Reading an antibody interface with a universal stress protein

An oily phenylalanine sits beside a pair of aspartates in a loop of our target, a universal stress protein. Hydrophobic and charged residues also mingle in the site's strands and helices. The binder is an antibody Fv, numbered sequentially along each chain.

Target: MKDILIAVDGSAKTISKGMRLSVAKTLSNVCPDSKILFCQITDKNIIELDIDLFFKYDHLLCGTKADIDLIYSIDDFDHKFLITDNSNIESSENLNVILY

Starting design: VH: DVQLQESGPSLVKPSQTLSLTCSVTGDSIRFGFWSWIRKFPGNRLEYMGYVNLFGGSVYNPSLKSRISITRDTSKNQYYLDLNSVTTEDTATYYCANNQGSYWGQGTLVTVSA VL: DIVLTQSPATLSVTPGNSVSLSCRASQSIEFLLHWYQQKSHESPRLLIKYADIKASGIPSRFRGRGRGTRFRLSINSVETEDFGMYFCQQVLDEPRTFGGGTKLEIK

This is the structural model for those sequences.
Amino acid sequence: MKDILIAVDGSAKTISKGMRLSVAKTLSNVCPDSKILFCQITDKNIIELDIDLFFKYDHLLCGTKADIDLIYSIDDFDHKFLITDNSNIESSENLNVILY
Amino acid sequence: DVQLQESGPSLVKPSQTLSLTCSVTGDSIRFGFWSWIRKFPGNRLEYMGYVNLFGGSVYNPSLKSRISITRDTSKNQYYLDLNSVTTEDTATYYCANNQGSYWGQGTLVTVSA
Amino acid sequence: DIVLTQSPATLSVTPGNSVSLSCRASQSIEFLLHWYQQKSHESPRLLIKYADIKASGIPSRFRGRGRGTRFRLSINSVETEDFGMYFCQQVLDEPRTFGGGTKLEIK
């Protein structure tokens, strides 16, 4: 069993089809029995997201860019994913960046 | 399955600090957001706040100068401290995950001289 | 704070009949509303999340609907175990305020 963080960058207020596709692909690539925490990373804090809500409603996100330092401050996950449209953010040993 | 259990004193004197513990079993509190809610006499529920996966907290503004919600992931527990209590803080206190799917059984705390 | 107004305060119903409980928000909360049941001496039980999604293990006779400022919880063919308090909670903004509740009682 793996502890997985899936974070979205909510720089746009509206959830796009590309963002949903990237989240869905990320979910399909993790172990089936993984424990997943799904959240938005903002410029100031972390907001819990419900996955059912994310795929149901378009206007969930707060419209501020992710502060990458917040995601690097998160420990105790086997894998961390950031879904973002910011091409300047690179994957590292401790963060898997998914561009949409 | 996930279970939450509140513990702490049932009687607190005015001006003291009310301190409660929520013990969580069946899952790690590293996952998700963990809240405190209280129910006053007369069936009014008040959301008090939560602690997040970093140990950061968000509080009801009506309580912000008096409240602290913290956690200890090594004990799988999180805590409520409410300072300077009055008789108006008499309520049943619940711990719950922030999505509301798991609740403790509640503990009645009476503030009385 | 976002204020939730539940009506009626008390609703008397004969078992087997259907009821609808109302929750109104002081501003739009889109669909970000939960419904809870609380029976005497029990903790709240999540019934409906996000206006219309039944929580795990909730009977099909419970149904939520609404968006914006107006929300309803319907109970088709009320059963004797359904009597108790019902609360709505908004989850758009902090603090995540609750409504004042509706007591469902036997007629």

All structures and effects on binding here are computed rather than measured, and reflect how a structure predictor rates the interface. Each round makes swaps in the parent sequence, the best design so far.

1. What happens with heavy-chain Phe33 to Tyr and Gln99 to Asn? Phe33, in CDR-H1, lies against the target's Ile46, Ile47 and Glu48, while Gln99, in CDR-H3, hydrogen-bonds to that glutamate. Result: Computed binding goes down. The complex cannot be modelled reliably, so the new contacts are unknown, and neither swap can be singled out.

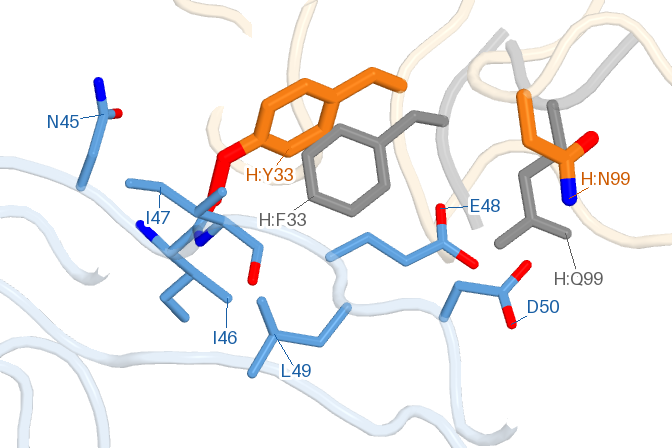
Heavy-chain Phe33 to Tyr and Gln99 to Asn, with old side chains gray, new ones orange, and target residues Asn45 through Asp50 blue. Dashes in these pictures mark polar contacts in a single prediction; the text counts only contacts that most of the models share.

2. How do light-chain Tyr50 to His and Asp52 to Glu fare in CDR-L2? Tyr50 touches target Asp50 and Leu53, and Asp52 forms a salt bridge with target Lys56. Result: The pair scores below the parent sequence. Its placement is too uncertain to show why.

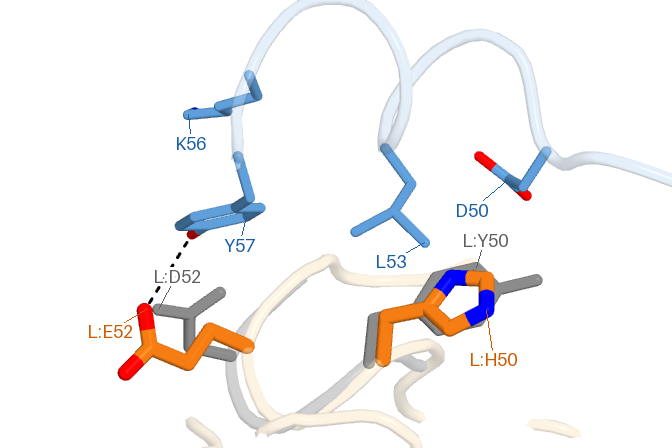
Light-chain Tyr50 to His and Asp52 to Glu beside target Asp50, Leu53, Lys56 and Tyr57.

3. What about light-chain Ile53 to Asp? This CDR-L2 isoleucine rests against target Lys56. Result: Computed binding drops, with no dependable structure. The added acid may be repelled by the target's nearby Asp52.

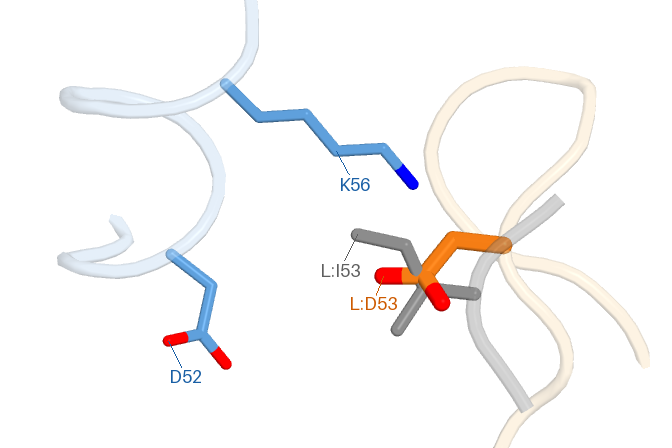
Light-chain Ile53 to Asp near target Asp52 and Lys56.

4. What does light-chain Asp52 to Trp do? The aspartate pairs with target Lys56. Result: The design scores below the parent sequence. Its geometry is unresolved, but tryptophan cannot form a salt bridge, which may explain the loss.

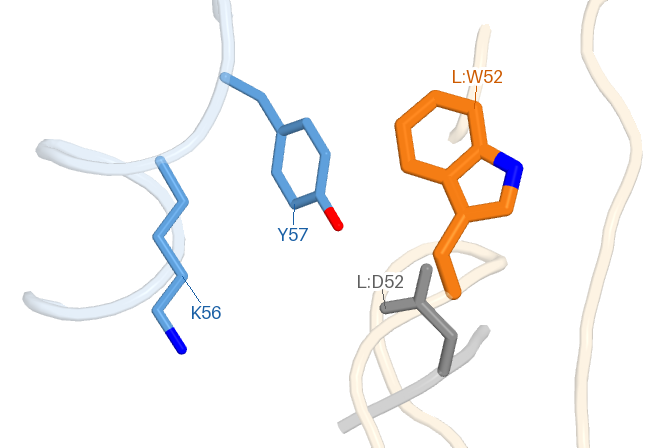
Light-chain Asp52 to Trp beside target Lys56 and Tyr57.

5. How does heavy-chain Phe33 to Arg fare? The ring covers the target strand from Ile46 to Glu48. Result: Computed binding goes down. No trustworthy arrangement emerges, though a charged side chain plausibly suits those isoleucines poorly.

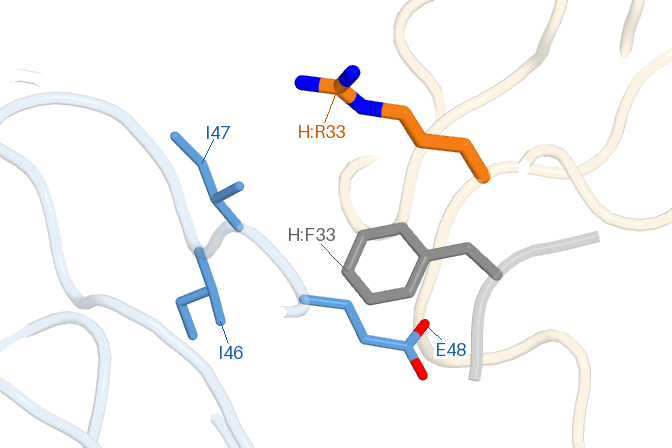
Heavy-chain Phe33 to Arg with target Ile46, Ile47 and Glu48.

6. And heavy-chain Phe33 to Tyr alone? This adds a hydroxyl to the ring lying on that same strand. Result: It scores below the parent sequence, which is still the starting design. The contacts are uncertain, but tyrosine and arginine together suggest that this spot prefers a wholly nonpolar side chain.

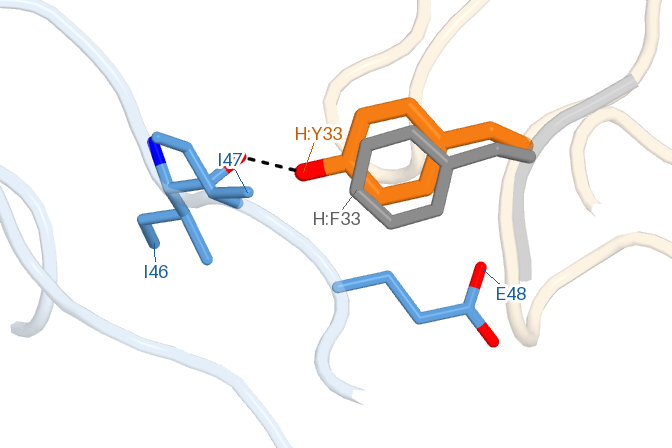
Heavy-chain Phe33 to Tyr with target Ile46, Ile47 and Glu48.

7. What follows from heavy-chain Phe54 to Leu? This CDR-H2 ring contacts target Ile46 and Ile74. Result: Computed binding goes up, and the swap is carried forward. Leucine keeps those partners and adds target Ser73, while heavy-chain Phe31 now reaches target Asp76. A smaller, branched side chain probably fits this hydrophobic patch better.

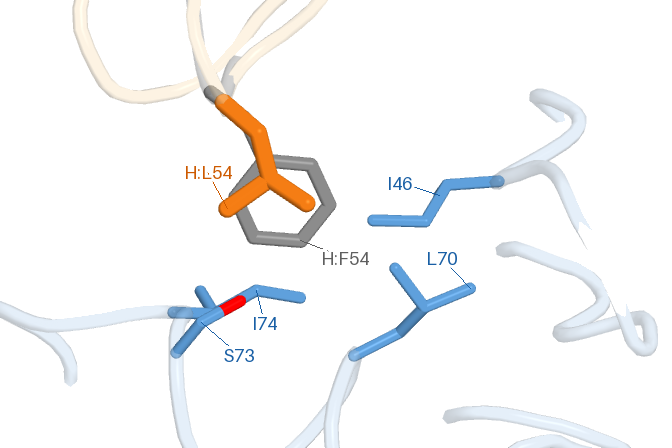
Heavy-chain Phe54 to Leu among target Ile46, Leu70, Ser73 and Ile74.

8. What if heavy-chain Phe31 to Lys and Gly32 to Arg accompany light-chain Phe31 to Val? In CDR-H1, Phe31 touches target Asp3, Lys35, Asp76 and Phe77, and Gly32 has no lasting partner. The CDR-L1 phenylalanine touches target Tyr57. Result: The design scores above the parent sequence and replaces it. Lys31 and Arg32 form salt bridges with target Asp3, Lys31 hydrogen-bonds to the target's Asp76 backbone, and Val31 keeps the tyrosine contact. Target Lys35 trades its salt bridge with heavy-chain Asp27 for a hydrogen bond to that chain's Gly26 backbone. Matching charges likely helps, although no swap is isolated.

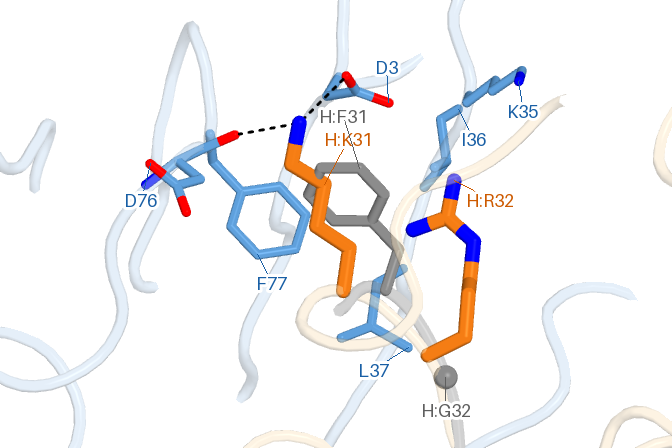
Heavy-chain Phe31 to Lys and Gly32 to Arg near target Asp3, Lys35, Asp76 and Phe77.

9. How do heavy-chain Gln99 to Ile and light-chain Ile53 to Glu fare? Gln99 touches target Glu48 and hydrogen-bonds to the target's Leu49 backbone, while Ile53 lies against target Asp52 and Lys56. Result: Computed binding falls sharply. Ile99 loses the hydrogen bond, and Glu53 pairs with target Lys56 but brings its negative charge close to target Asp52. Either cost, or both, could outweigh the new salt bridge.

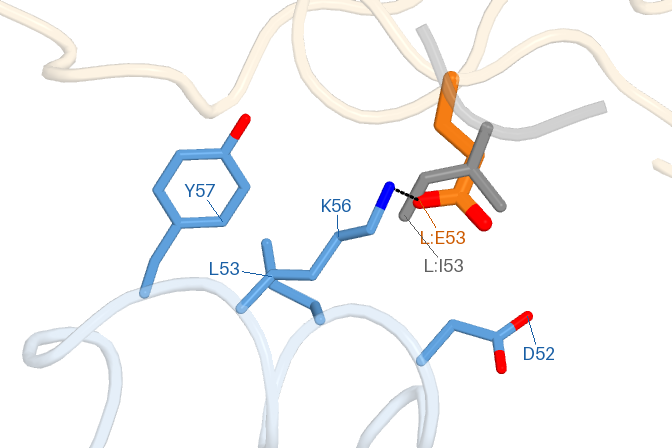
Light-chain Ile53 to Glu beside target Asp52, Leu53, Lys56 and Tyr57.

10. What about heavy-chain Leu53 to Thr and Leu54 to Tyr? Both CDR-H2 leucines contact target Ile46 and Ile74, and Leu53 also reaches target Leu37 and Phe77. Result: The pair scores below the parent sequence. Thr53 retains only target Leu37, and Tyr54 only target Ile46. Poorer coverage of the hydrophobic patch is a possible cause, with each swap's share unknown.

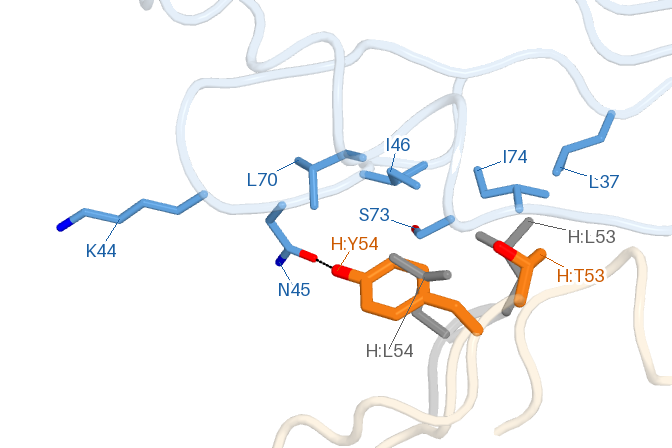
Heavy-chain Leu53 to Thr and Leu54 to Tyr near target Leu37, Ile46 and Ile74.

11. What do heavy-chain Ile29 to Val and Arg30 to Lys do in CDR-H1? Ile29 makes no consistent target contact, and Arg30 forms salt bridges with target Asp75 and Asp76. Result: Computed binding rises, and both swaps stay. Lys30 keeps the salt bridges and Val29 still lacks a partner, so the contacts do not explain the gain.

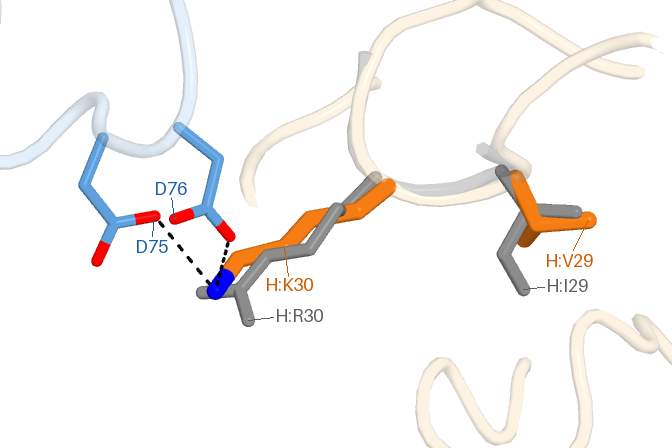
Heavy-chain Ile29 to Val and Arg30 to Lys with target Asp75 and Asp76.

12. What happens with light-chain Leu92 to Phe? This CDR-L3 leucine has no regular partner on the target. Result: The design scores about level with the parent sequence, which is retained. Phenylalanine finds no partner either, probably explaining the tie.

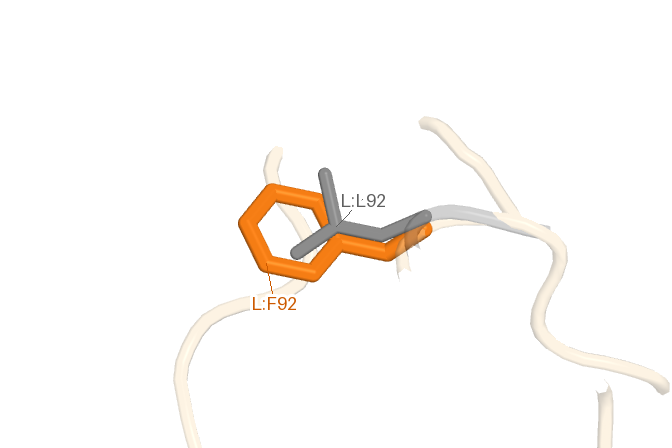
Light-chain Leu92 to Phe, with no target residue near enough to draw.

13. How does heavy-chain Gly56 to Thr fare? This CDR-H2 glycine makes no persistent target contact. Result: Computed binding is essentially unchanged, and glycine stays. Threonine also appears to sit outside the interface.

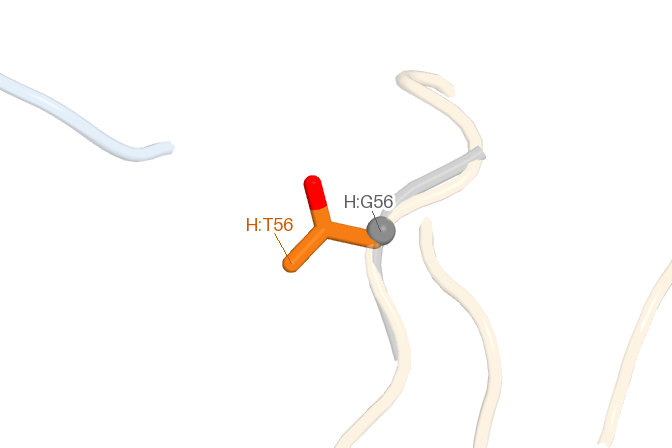
Heavy-chain Gly56 to Thr, with no target residue close enough to show.

14. What comes of heavy-chain Leu53 to Ala with light-chain Ala51 to Thr? Leu53 now touches target Leu37, Ile46 and Phe77, while Ala51, in CDR-L2, has no stable partner. Result: The pair scores above the parent sequence and is kept. Ala53 only grazes target Leu37 and Ile46, Thr51 brushes target Tyr57, and heavy-chain Leu54 regains a contact with target Ser73 lost in round 8. Alanine may give its neighbour room to settle, but either swap could be responsible.

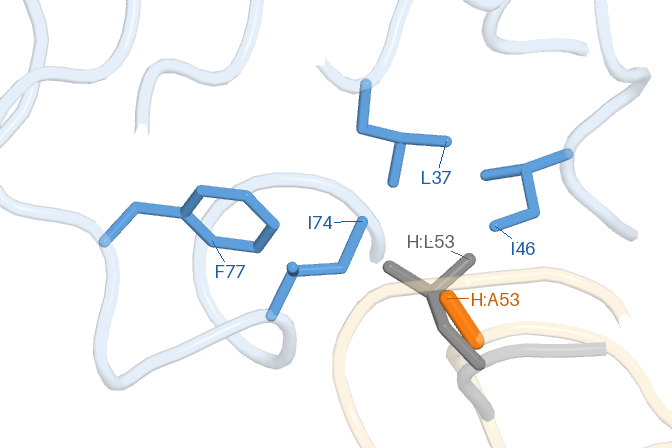
Heavy-chain Leu53 to Ala among target Leu37, Ile46, Ile74 and Phe77.

15. What about heavy-chain Lys30 to Ala and Arg32 to Tyr? Lys30 pairs with target Asp75 and Asp76, and Arg32 with target Asp3. Result: The design scores far below the parent sequence. Those salt bridges vanish, leaving Ala30 faintly touching target Asp76 and Tyr32 skimming target Lys35. The hydrogen bonds from heavy-chain Gly26 and Lys31 also go, suggesting that positive charge helps seat the whole loop.

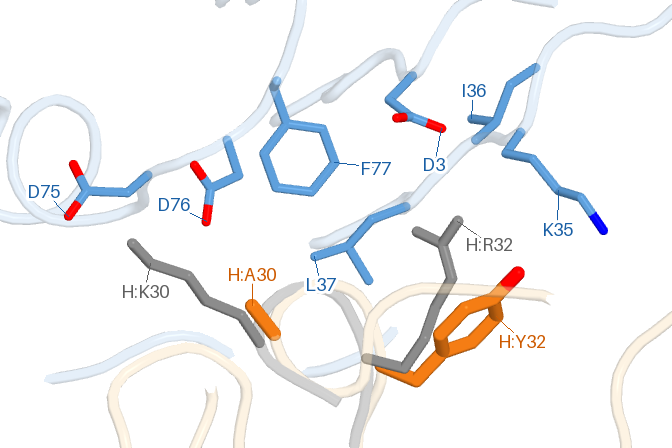
Heavy-chain Lys30 to Ala and Arg32 to Tyr near target Asp3, Lys35, Asp75 and Asp76.

The best design comes from round 14 and also carries the swaps of rounds 7, 8 and 11. It scores far above the start, and its interface is predicted with confidence.

Final design: VH: DVQLQESGPSLVKPSQTLSLTCSVTGDSVKKRFWSWIRKFPGNRLEYMGYVNALGGSVYNPSLKSRISITRDTSKNQYYLDLNSVTTEDTATYYCANNQGSYWGQGTLVTVSA VL: DIVLTQSPATLSVTPGNSVSLSCRASQSIEVLLHWYQQKSHESPRLLIKYTDIKASGIPSRFRGRGRGTRFRLSINSVETEDFGMYFCQQVLDEPRTFGGGTKLEIK

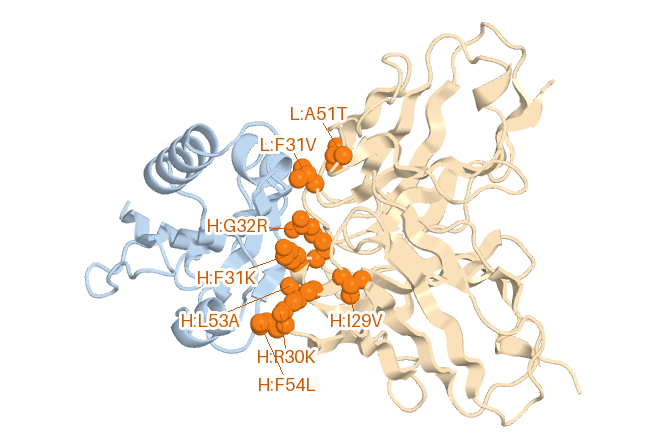
The final complex, with the target pale blue, the binder pale orange, and side chains that differ from the start as orange spheres.

What does this target want from a binder? The predictions favor lysine or arginine at heavy-chain positions 30 to 32, facing target Asp3, Asp75 and Asp76, although those swaps are tested only in combinations. Around target Ile46 they favor nonpolar side chains: phenylalanine over tyrosine or arginine at heavy-chain 33, and leucine over an aromatic ring at heavy-chain 54. Heavy-chain 53 can be as small as alanine.

The favored design also keeps heavy-chain Gln99 hydrogen-bonded to the target backbone and light-chain Tyr50 against target Leu53. Light-chain Lys49, never varied, pairs with target Asp50 and Asp52, and light-chain Asp52 pairs with target Lys56. The predictions argue against replacing that light-chain aspartate with a bulky ring, putting an acid in place of light-chain Ile53, or stripping positive charge from CDR-H1.